Designing a minibinder against NEURL4

A tyrosine on a loop of the target is a good place to begin, because the starting binder reached it from two different helices. That target was human Neuralized-like protein 4, NEURL4, and the design was a helical minibinder of 82 residues. All the structures and binding effects we will discuss came from computation, and none was measured.

The target sequence was: TLEFLENHGKNILLSNGNRTATRVASYNQGIVVINQPLVPQLLVQVRIDFLNRQWTSSLVLGVITCAPERLNFPASACALKRAAWLLRGRGVFHNGLKICEKFGPNLDTCPEGTILGLRLDSSGGLHLHVNGVDQGVAVPDVPQPCHALVDLYGQCEQVTIVNP

The starting binder was: SPEEIVEEVKKLILEALELAMKGDKTKAVELLQKALDLVNKLGDTELQKAVDDALKAIDNGDPWLAELILLEALELAEEKSE

Computed backbone of the complex, before any changes:
């Protein structure tokens, strides 16, 4: 069963059998990781449950390639450097650099109820799904093993893992 | 002391980032300018550049980039003060 790992950002409270993550303070310290590595047959989906519009940016999605169970998470996913490929706004980021200016929809504008999905294709490409629709390949060759990551950043205060 | 200055710079930076994330660009810039004045006393050119670059990111409406720049720079500055 897909769950968020018990190892997570300091401002996260897990509930609903570790399928729901809530950021309970501030705007950061909200990194959560899915407990199983991505494989081509696995679509990981989360629903945005609650947004607090007092903040200016919203969630970050991506993958992490180092072992997540005992990692000391930084305050924000942006600090994961070489260990992560991140989707933020319309951009794709790796190692602190924007490697794609415009991919998919703007994550900062996704409303409550949006379902966001991540999967690997057979070639190791990372795909974003939005409300069931494949947006294409965000990152063409992700190192494996990797785990799906959500940073409950800024506006995004709660997400829940949902079945496809 | 240099250690006290680094701690004050850290407090100013973290407060500025929170204000920027709340959309209070003016107050965030004010605090980062105060931090820059203190960093100038340290003579830490890497931290000076980081604060300058973060100020530009905030002016451009990108507090996420400002956070990336400043958190990395603070980590390095704390390592130097050991």
């Amino acid at each position: 069963t897909l769950e968020f790992l018990e190892n997570h950002g300091k401002n996260i409270l897990l509930s609903n059998g570790n399928r729901t993550a809530t950021r309970v303070a501030s705007y950061n310290q909200g990194i959560v990781v899915i407990n199983q590595p991505l494989v081509p047959q696995l679509l990981v989906q989360v629903r945005i449950d609650f947004l607090n519009r007092q903040w200016t940016s919203s969630l970050v999605l991506g993958v992490i390639t180092c072992a997540p169970e005992r990692l000391n998470f930084p305050a924000s996913a942006c600090a994961l450097k070489r260990a992560a490929w991140l989707l933020r706004g319309r951009g794709v980021f790796h190692n602190g650099l924007k490697i794609c200016e415009k991919f998919g929809p703007n994550l900062d504008t996704c409303p409550e109820g949006t379902i966001l999905g991540l999967r690997l294709d057979s070639s190791g490409g990372l795909h974003l799904h939005v409300n069931g629709v494949d947006q294409g390949v965000a990152v063409p060759d992700v190192p494996q093993p990797c785990h799906a990551l959500v940073d409950l950043y800024g506006q995004c205060e709660q997400v829940t893992i949902v079945n496809p | 002391s240099p250690e006290e200055i680094v701690e004050e710079v850290k407090k100013l930076i973290l407060e500025a980032l929170e204000l920027a994330m709340k959309g209070d660009k003016t107050k965030a810039v004010e605090l980062l300018q105060k931090a820059l004045d203190l960093v100038n006393k340290l003579g830490d050119t890497e931290l000076q550049k980081a604060v300058d670059d973060a100020l530009k990111a905030i002016d451009n409406g990108d507090p996420w980039l400002a956070e990336l720049i400043l958190l990395e720079a603070l980590e390095l500055a704390e390592e130097k003060s050991e």

Our tyrosine was Tyr153. On binder helix 1, Met21 lay against it and against the target's Tyr27 and Trp55. On binder helix 4, Glu67 hydrogen-bonded to it, while Trp64 sat among Tyr153, Cys78, Arg88 and Phe93 of the target. Each variant was built on the best design up to that point, which we will call the reference, and compared with it.

1. Our first note concerns p.Leu47Phe/p.Glu72Leu, which left predicted affinity about as it was. Binder position 47, on helix 3, had no lasting contact with the target as either residue. On helix 4, Glu72 had formed a salt bridge with the target's Lys81, and leucine gave up the charge pairing but still rested against that lysine. Hydrogen bonds from the binder's Met21 to target Thr56 and from its Glu67 to target Asn28 also dropped out. Lysine has a long nonpolar stem, so packing may have been an adequate substitute. The starting design remained the reference.

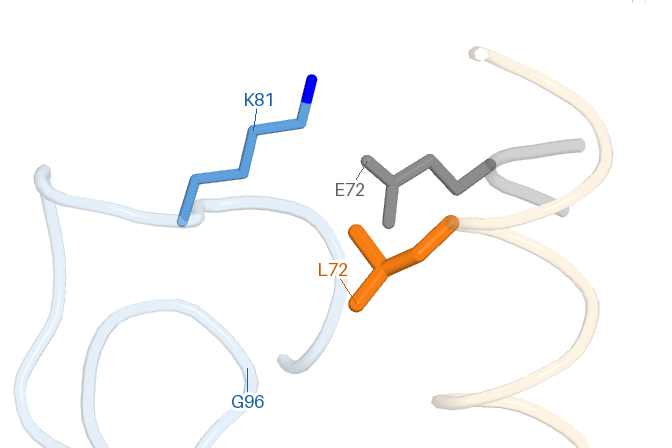
Here is p.Glu72Leu, with the old side chain in gray, the new one in orange, and the target's Lys81 and Gly96 in blue. Here and below, any dashes link polar atoms that lie close in one sampled model; the text follows the consensus of the predictions, so the two can differ.

2. A single replacement was made next, p.Glu18Leu, and the outcome for predicted binding was a steep decline. Glu18, on binder helix 1, had rested against the target's Tyr27 and Trp55. With leucine there, the binder could not be placed on the target with confidence, so we had no reliable new contacts to explain the loss. An aromatic neighborhood evidently did not guarantee that a hydrophobic side chain would suit. The replacement was dropped.

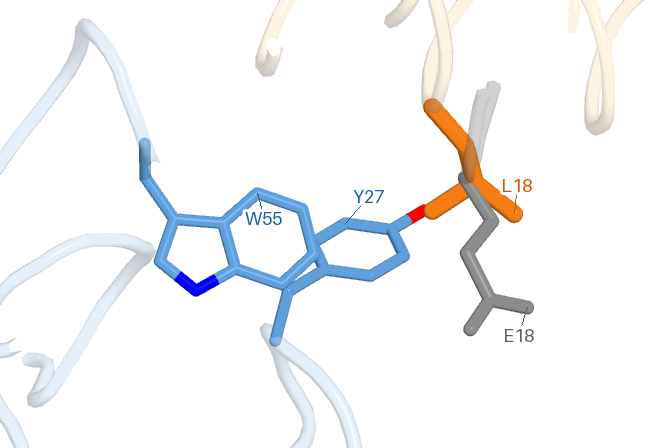
The replacement p.Glu18Leu is shown beside the target's Tyr27 and Trp55.

3. When introduced into the binder, p.Leu17Ile/p.Leu65Tyr/p.Leu71Asp greatly improved modelled binding. On helix 4, Leu65 had made no stable contact, whereas tyrosine reached the target's strand residues Phe93 and Lys98. The binder's Leu71 had only grazed target Ala75, while aspartate lay against Ala79 and formed a salt bridge with Lys81. On helix 1, position 17 stayed peripheral, now brushing target Tyr153 as well as Tyr27. Elsewhere, the binder's Ala20, Met21 and Pro63 gained contacts with the target loop at Thr56 and Ser57, although Glu67 lost its hydrogen bond to target Asn28. Both the aromatic packing and the new charge pair could plausibly have helped, but we cannot divide the credit. This variant became the reference.

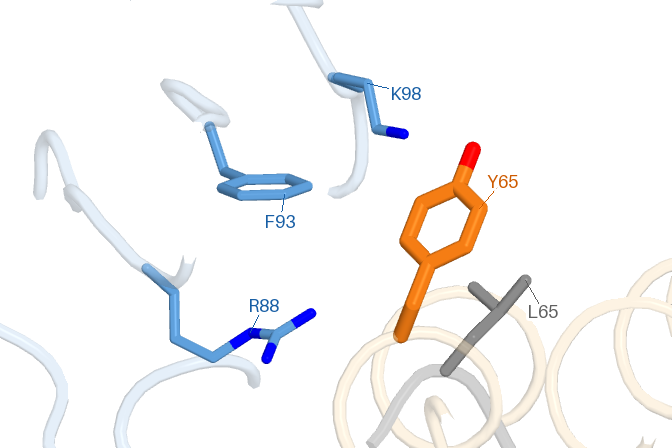
This view shows p.Leu65Tyr with the target's Arg88, Phe93 and Lys98.

4. Set against that new reference, p.Pro63His was predicted to be far worse. Pro63, at the start of binder helix 4, had nestled against the target's Thr56. Histidine kept that contact and added a hydrogen bond. Farther along, binder Glu72 gained packing with target Lys81, while Asp71 lost its contact with target Ala79. These shifts hardly account for so large a loss. Perhaps the compact, rigid proline helped set the start of the helix in a way histidine could not. Proline stayed.

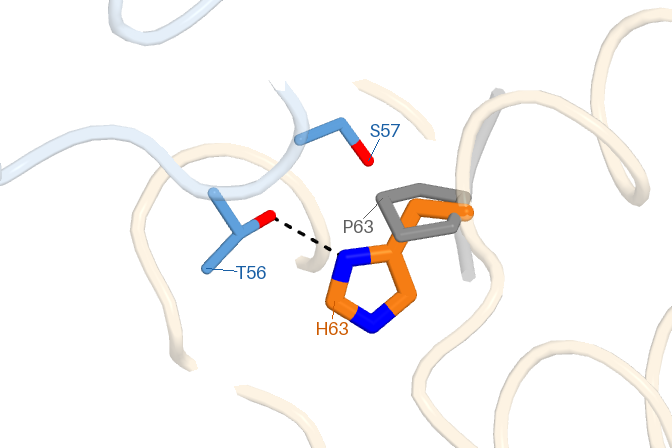
The target's Thr56 and Ser57 are drawn around p.Pro63His.

5. For the binder in complex with the target, p.Leu14Glu/p.Leu47Phe slightly enhanced computed affinity. Neither position 14 on helix 1 nor position 47 on helix 3 held a steady contact with the target, before or after. The binder's Ile17 did settle against target Tyr27, so a subtle adjustment of the helices was possible, but the contacts offered no direct explanation. Both replacements were carried into the reference.

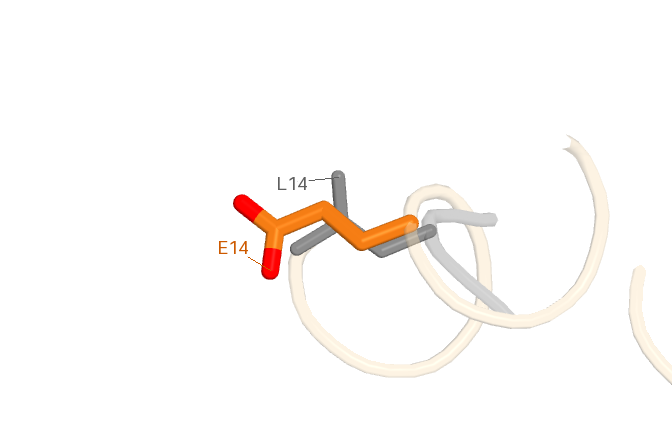
Here p.Leu14Glu appears with no target residue near enough to be drawn.

6. In terms of predicted binding, p.Val9Ile/p.Glu14Asp/p.Glu72Trp was essentially unchanged. The conservative replacements on helix 1 stayed clear of the interface. At binder position 72, tryptophan exchanged the salt bridge with target Lys81 for packing against it. Meanwhile, binder Ala20 lost its backbone hydrogen bond to target Thr56, and Met21 and Trp64 lost touch with the target's Ser57 and Leu86, respectively. Gains and losses may have cancelled, and none of these replacements was kept.

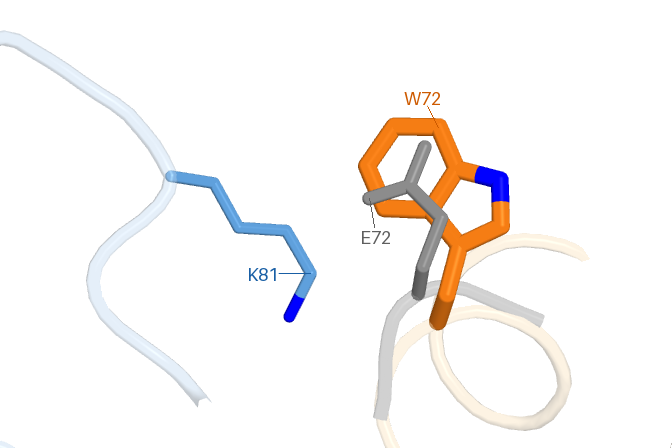
The replacement p.Glu72Trp is seen next to the target's Lys81.

7. Now a note on p.Glu72Tyr, which left expected affinity roughly where it stood. Again a ring leaned on target Lys81 in place of the salt bridge, and the binder's Leu68 lost its contact with target Phe93. Because this replacement came alone, it was good evidence that position 72 did not need a charge, possibly because the binder's Asp71 already paired with that lysine. The reference was retained.

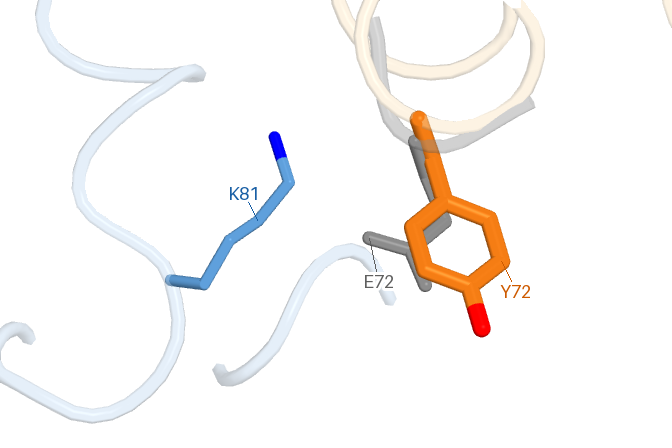
This close-up shows p.Glu72Tyr and the target's Lys81.

8. The binder was then given p.Tyr65Leu/p.Glu72Leu, and the outcome for modelled binding was no appreciable change. Tyr65 had lain against target Phe93 and Lys98, whereas leucine merely skimmed Arg88 and Phe93. Leu72 gave up the salt bridge but packed against the target's Lys81 and Gly96. Binder Glu75 also came to rest on Lys81, and Ala20 lost its hydrogen bond to target Thr56. Either the ring at 65 was dispensable or the new packing made up for it. Neither replacement went forward.

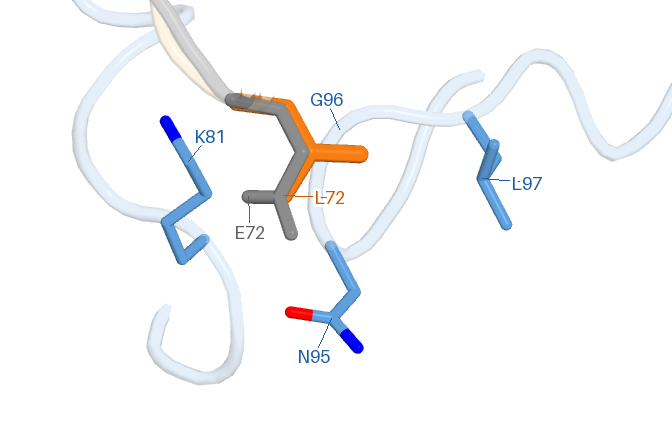
Here p.Glu72Leu is drawn with the target's Lys81, Asn95, Gly96 and Leu97.

9. Introducing p.Glu18Tyr/p.Glu72Trp had little effect on predicted binding. In the reference, binder Glu18 touched target Tyr27, and tyrosine extended that contact to Trp55. Trp72 traded the salt bridge for packing on target Lys81 and a hydrogen bond to the backbone of Gly96. Possibly offsetting this, the binder's Ala20, Met21 and Trp64 lost their respective contacts with target Thr56, Ser57 and Leu86. The reference stood, but notice that position 18 could do without its charge. The earlier trouble with leucine may have had more to do with its branched, wholly nonpolar side chain.

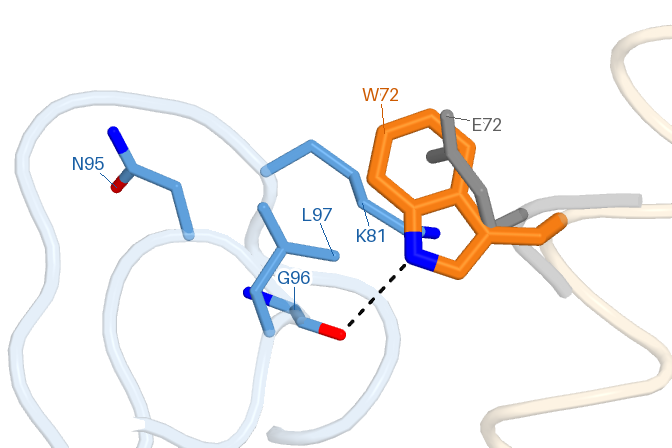
The target's Lys81, Asn95, Gly96 and Leu97 accompany p.Glu72Trp in this view.

10. Compared with the reference, p.Met21Ser/p.Tyr65Leu came out far worse in computed binding. Binder Met21 had been surrounded by the target's Tyr27, Trp55, Thr56, Ser57 and Tyr153. Serine preserved the main-chain hydrogen bond with Thr56 and still touched Tyr27 and Trp55, but lost the remaining packing. Binder Leu65 only grazed target Phe93 and no longer reached Lys98. Since leucine at 65 had been tolerated in variant 8, the likelier cause was the space left by removing methionine's long side chain, though that replacement was never tried alone. Both were discarded.

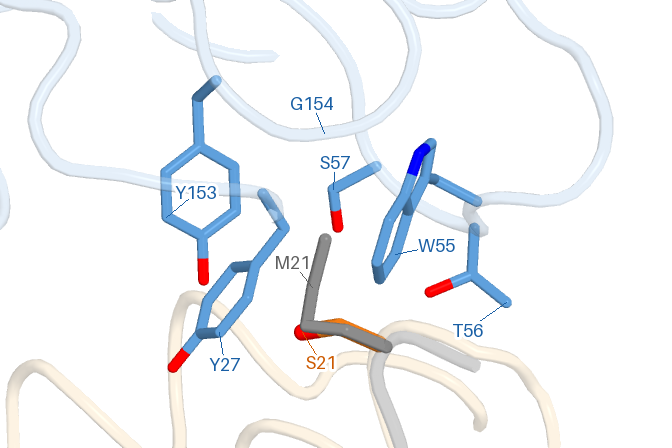
The replacement p.Met21Ser is shown among the target's Tyr27, Trp55, Thr56, Ser57 and Tyr153.

11. In the modelled complex, p.Glu18Tyr/p.Glu72Trp/p.Leu76Phe was slightly affinity-enhancing. Binder Tyr18 again spanned target Tyr27 and Trp55. Trp72, in place of the salt bridge, hydrogen-bonded to the target's Gly96 backbone and now lay across Lys81, Gly96 and Leu97. The contacts lost elsewhere matched those of variant 9, which differed only in lacking Phe76. That helix 4 replacement thus seemed to tip the balance, although neither leucine nor phenylalanine there held on to the target. It may have helped seat the tryptophan one turn away. All three replacements entered the reference.

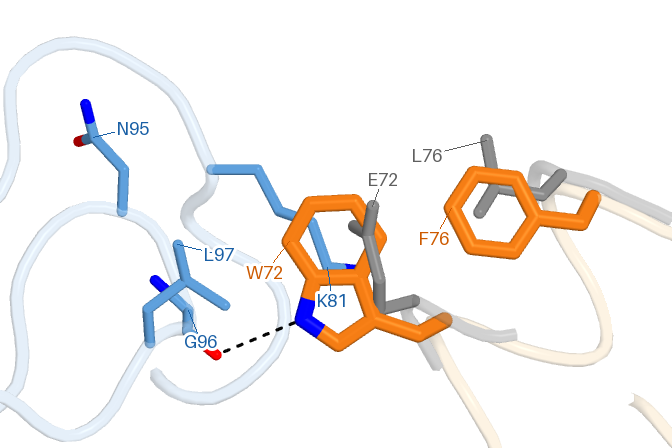
Here are p.Glu72Trp/p.Leu76Phe and the target's Lys81, Asn95, Gly96 and Leu97.

12. As for binding, p.Tyr18Met/p.Tyr65Trp/p.Glu67Asn was predicted to be severely impaired. Binder Met18 still touched target Tyr27 and Trp55, while Trp65 kept target Phe93 but lost Lys98. Binder Glu67 had hydrogen-bonded to the target's Ser76 and Tyr153 and rested on Cys78, and the shorter, neutral asparagine retained only the Ser76 bond. In addition, binder Met21 lost packing and a hydrogen bond with target Thr56, and Leu68 parted from target Phe93. The lost link to Tyr153 was a reasonable suspect, but any of the replacements could have contributed. The reference was unchanged.

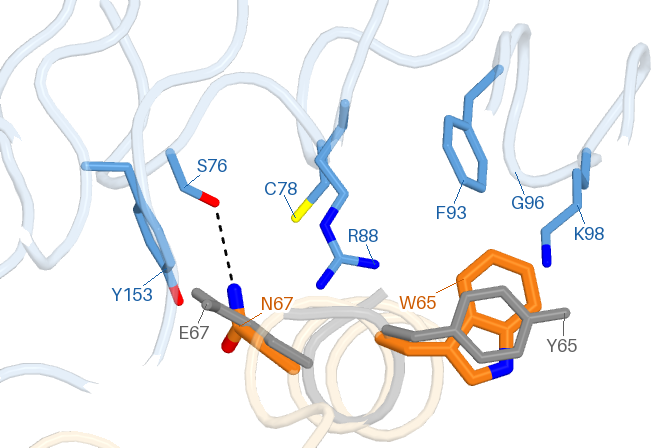
This view shows p.Tyr65Trp/p.Glu67Asn with target residues including Ser76, Cys78, Phe93, Lys98 and Tyr153.

13. Take note next of p.Glu67Trp, which weakened predicted affinity. Tryptophan still lay against the target's Cys78, but made neither of glutamate's hydrogen bonds, to Ser76 or Tyr153. Along binder helix 4, Tyr65 lost target Lys98, Asp71 lost target Ala79, and Trp72 lost its bond to the Gly96 backbone. Here position 67 was changed alone, and the result suggested that a carboxylate able to reach both target hydroxyl groups suited the site better than a bulky ring. Glutamate was kept.

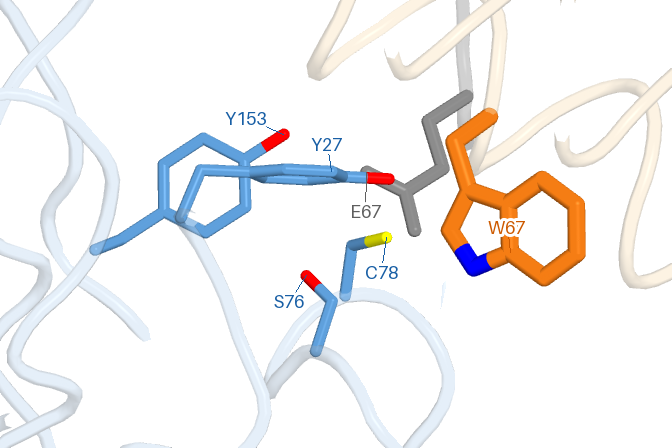
The target's Tyr27, Ser76, Cys78 and Tyr153 are drawn around p.Glu67Trp.

14. The replacements p.Val6Ile/p.Val9Ile/p.Asn60Lys were made, and the computed outcome for binding was no real change. Positions 6 and 9 on binder helix 1 and position 60 on helix 3 had no persistent contact with the target in either form, which probably explained the indifference. Binder Tyr65 lost its contact with target Lys98 at no evident cost. These replacements were not adopted.

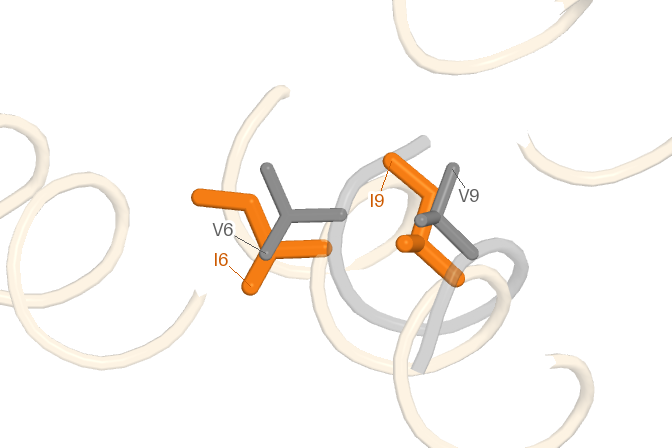
Here p.Val6Ile/p.Val9Ile is shown, with no target residue close enough to appear.

The best design overall was therefore variant 11, which carried p.Leu14Glu/p.Leu17Ile/p.Glu18Tyr/p.Leu47Phe/p.Leu65Tyr/p.Leu71Asp/p.Glu72Trp/p.Leu76Phe. It was predicted to bind far better than the starting design, and its interface was modelled with confidence.

Its sequence was: SPEEIVEEVKKLIEEAIYLAMKGDKTKAVELLQKALDLVNKLGDTEFQKAVDDALKAIDNGDPWYAELILDWALEFAEEKSE

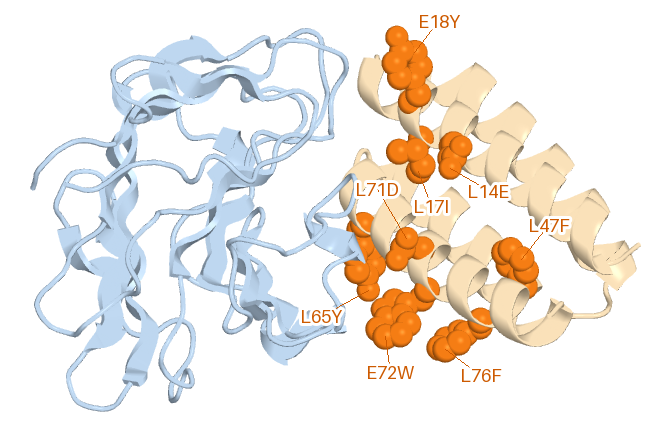
The whole final complex is shown with the target in pale blue, the binder in pale orange, and the side chains that differ from the start as orange spheres.

So what did this target want from a binder? On helix 1, the predictions favored a long, flexible, nonpolar methionine at 21, lodged among the target's Tyr27, Trp55 and Tyr153 with its backbone bonded to Thr56. The binder's Ile17 and Lys22 flanked that aromatic patch, and either tyrosine or glutamate served at 18. On helix 4, they favored proline at 63 against target Thr56, and glutamate at 67 to bridge target Ser76 and Tyr153. The binder's Asp62 paired with target Arg88, and its Trp64 and Leu68 covered target Cys78 and Phe93, though these binder positions were never varied.

The largest predicted gain came with the combination of Ile17, an aromatic Tyr65 facing target Phe93, and an acidic Asp71 facing target Lys81. Binder position 72 was permissive, with tryptophan slightly favored in the company of Tyr18 and Phe76, and replacements away from the interface mattered little. What the predictions advised against was leucine at 18, histidine at 63 and tryptophan at 67, and, less certainly because other replacements came with them, shortening the side chain at 21 or 67.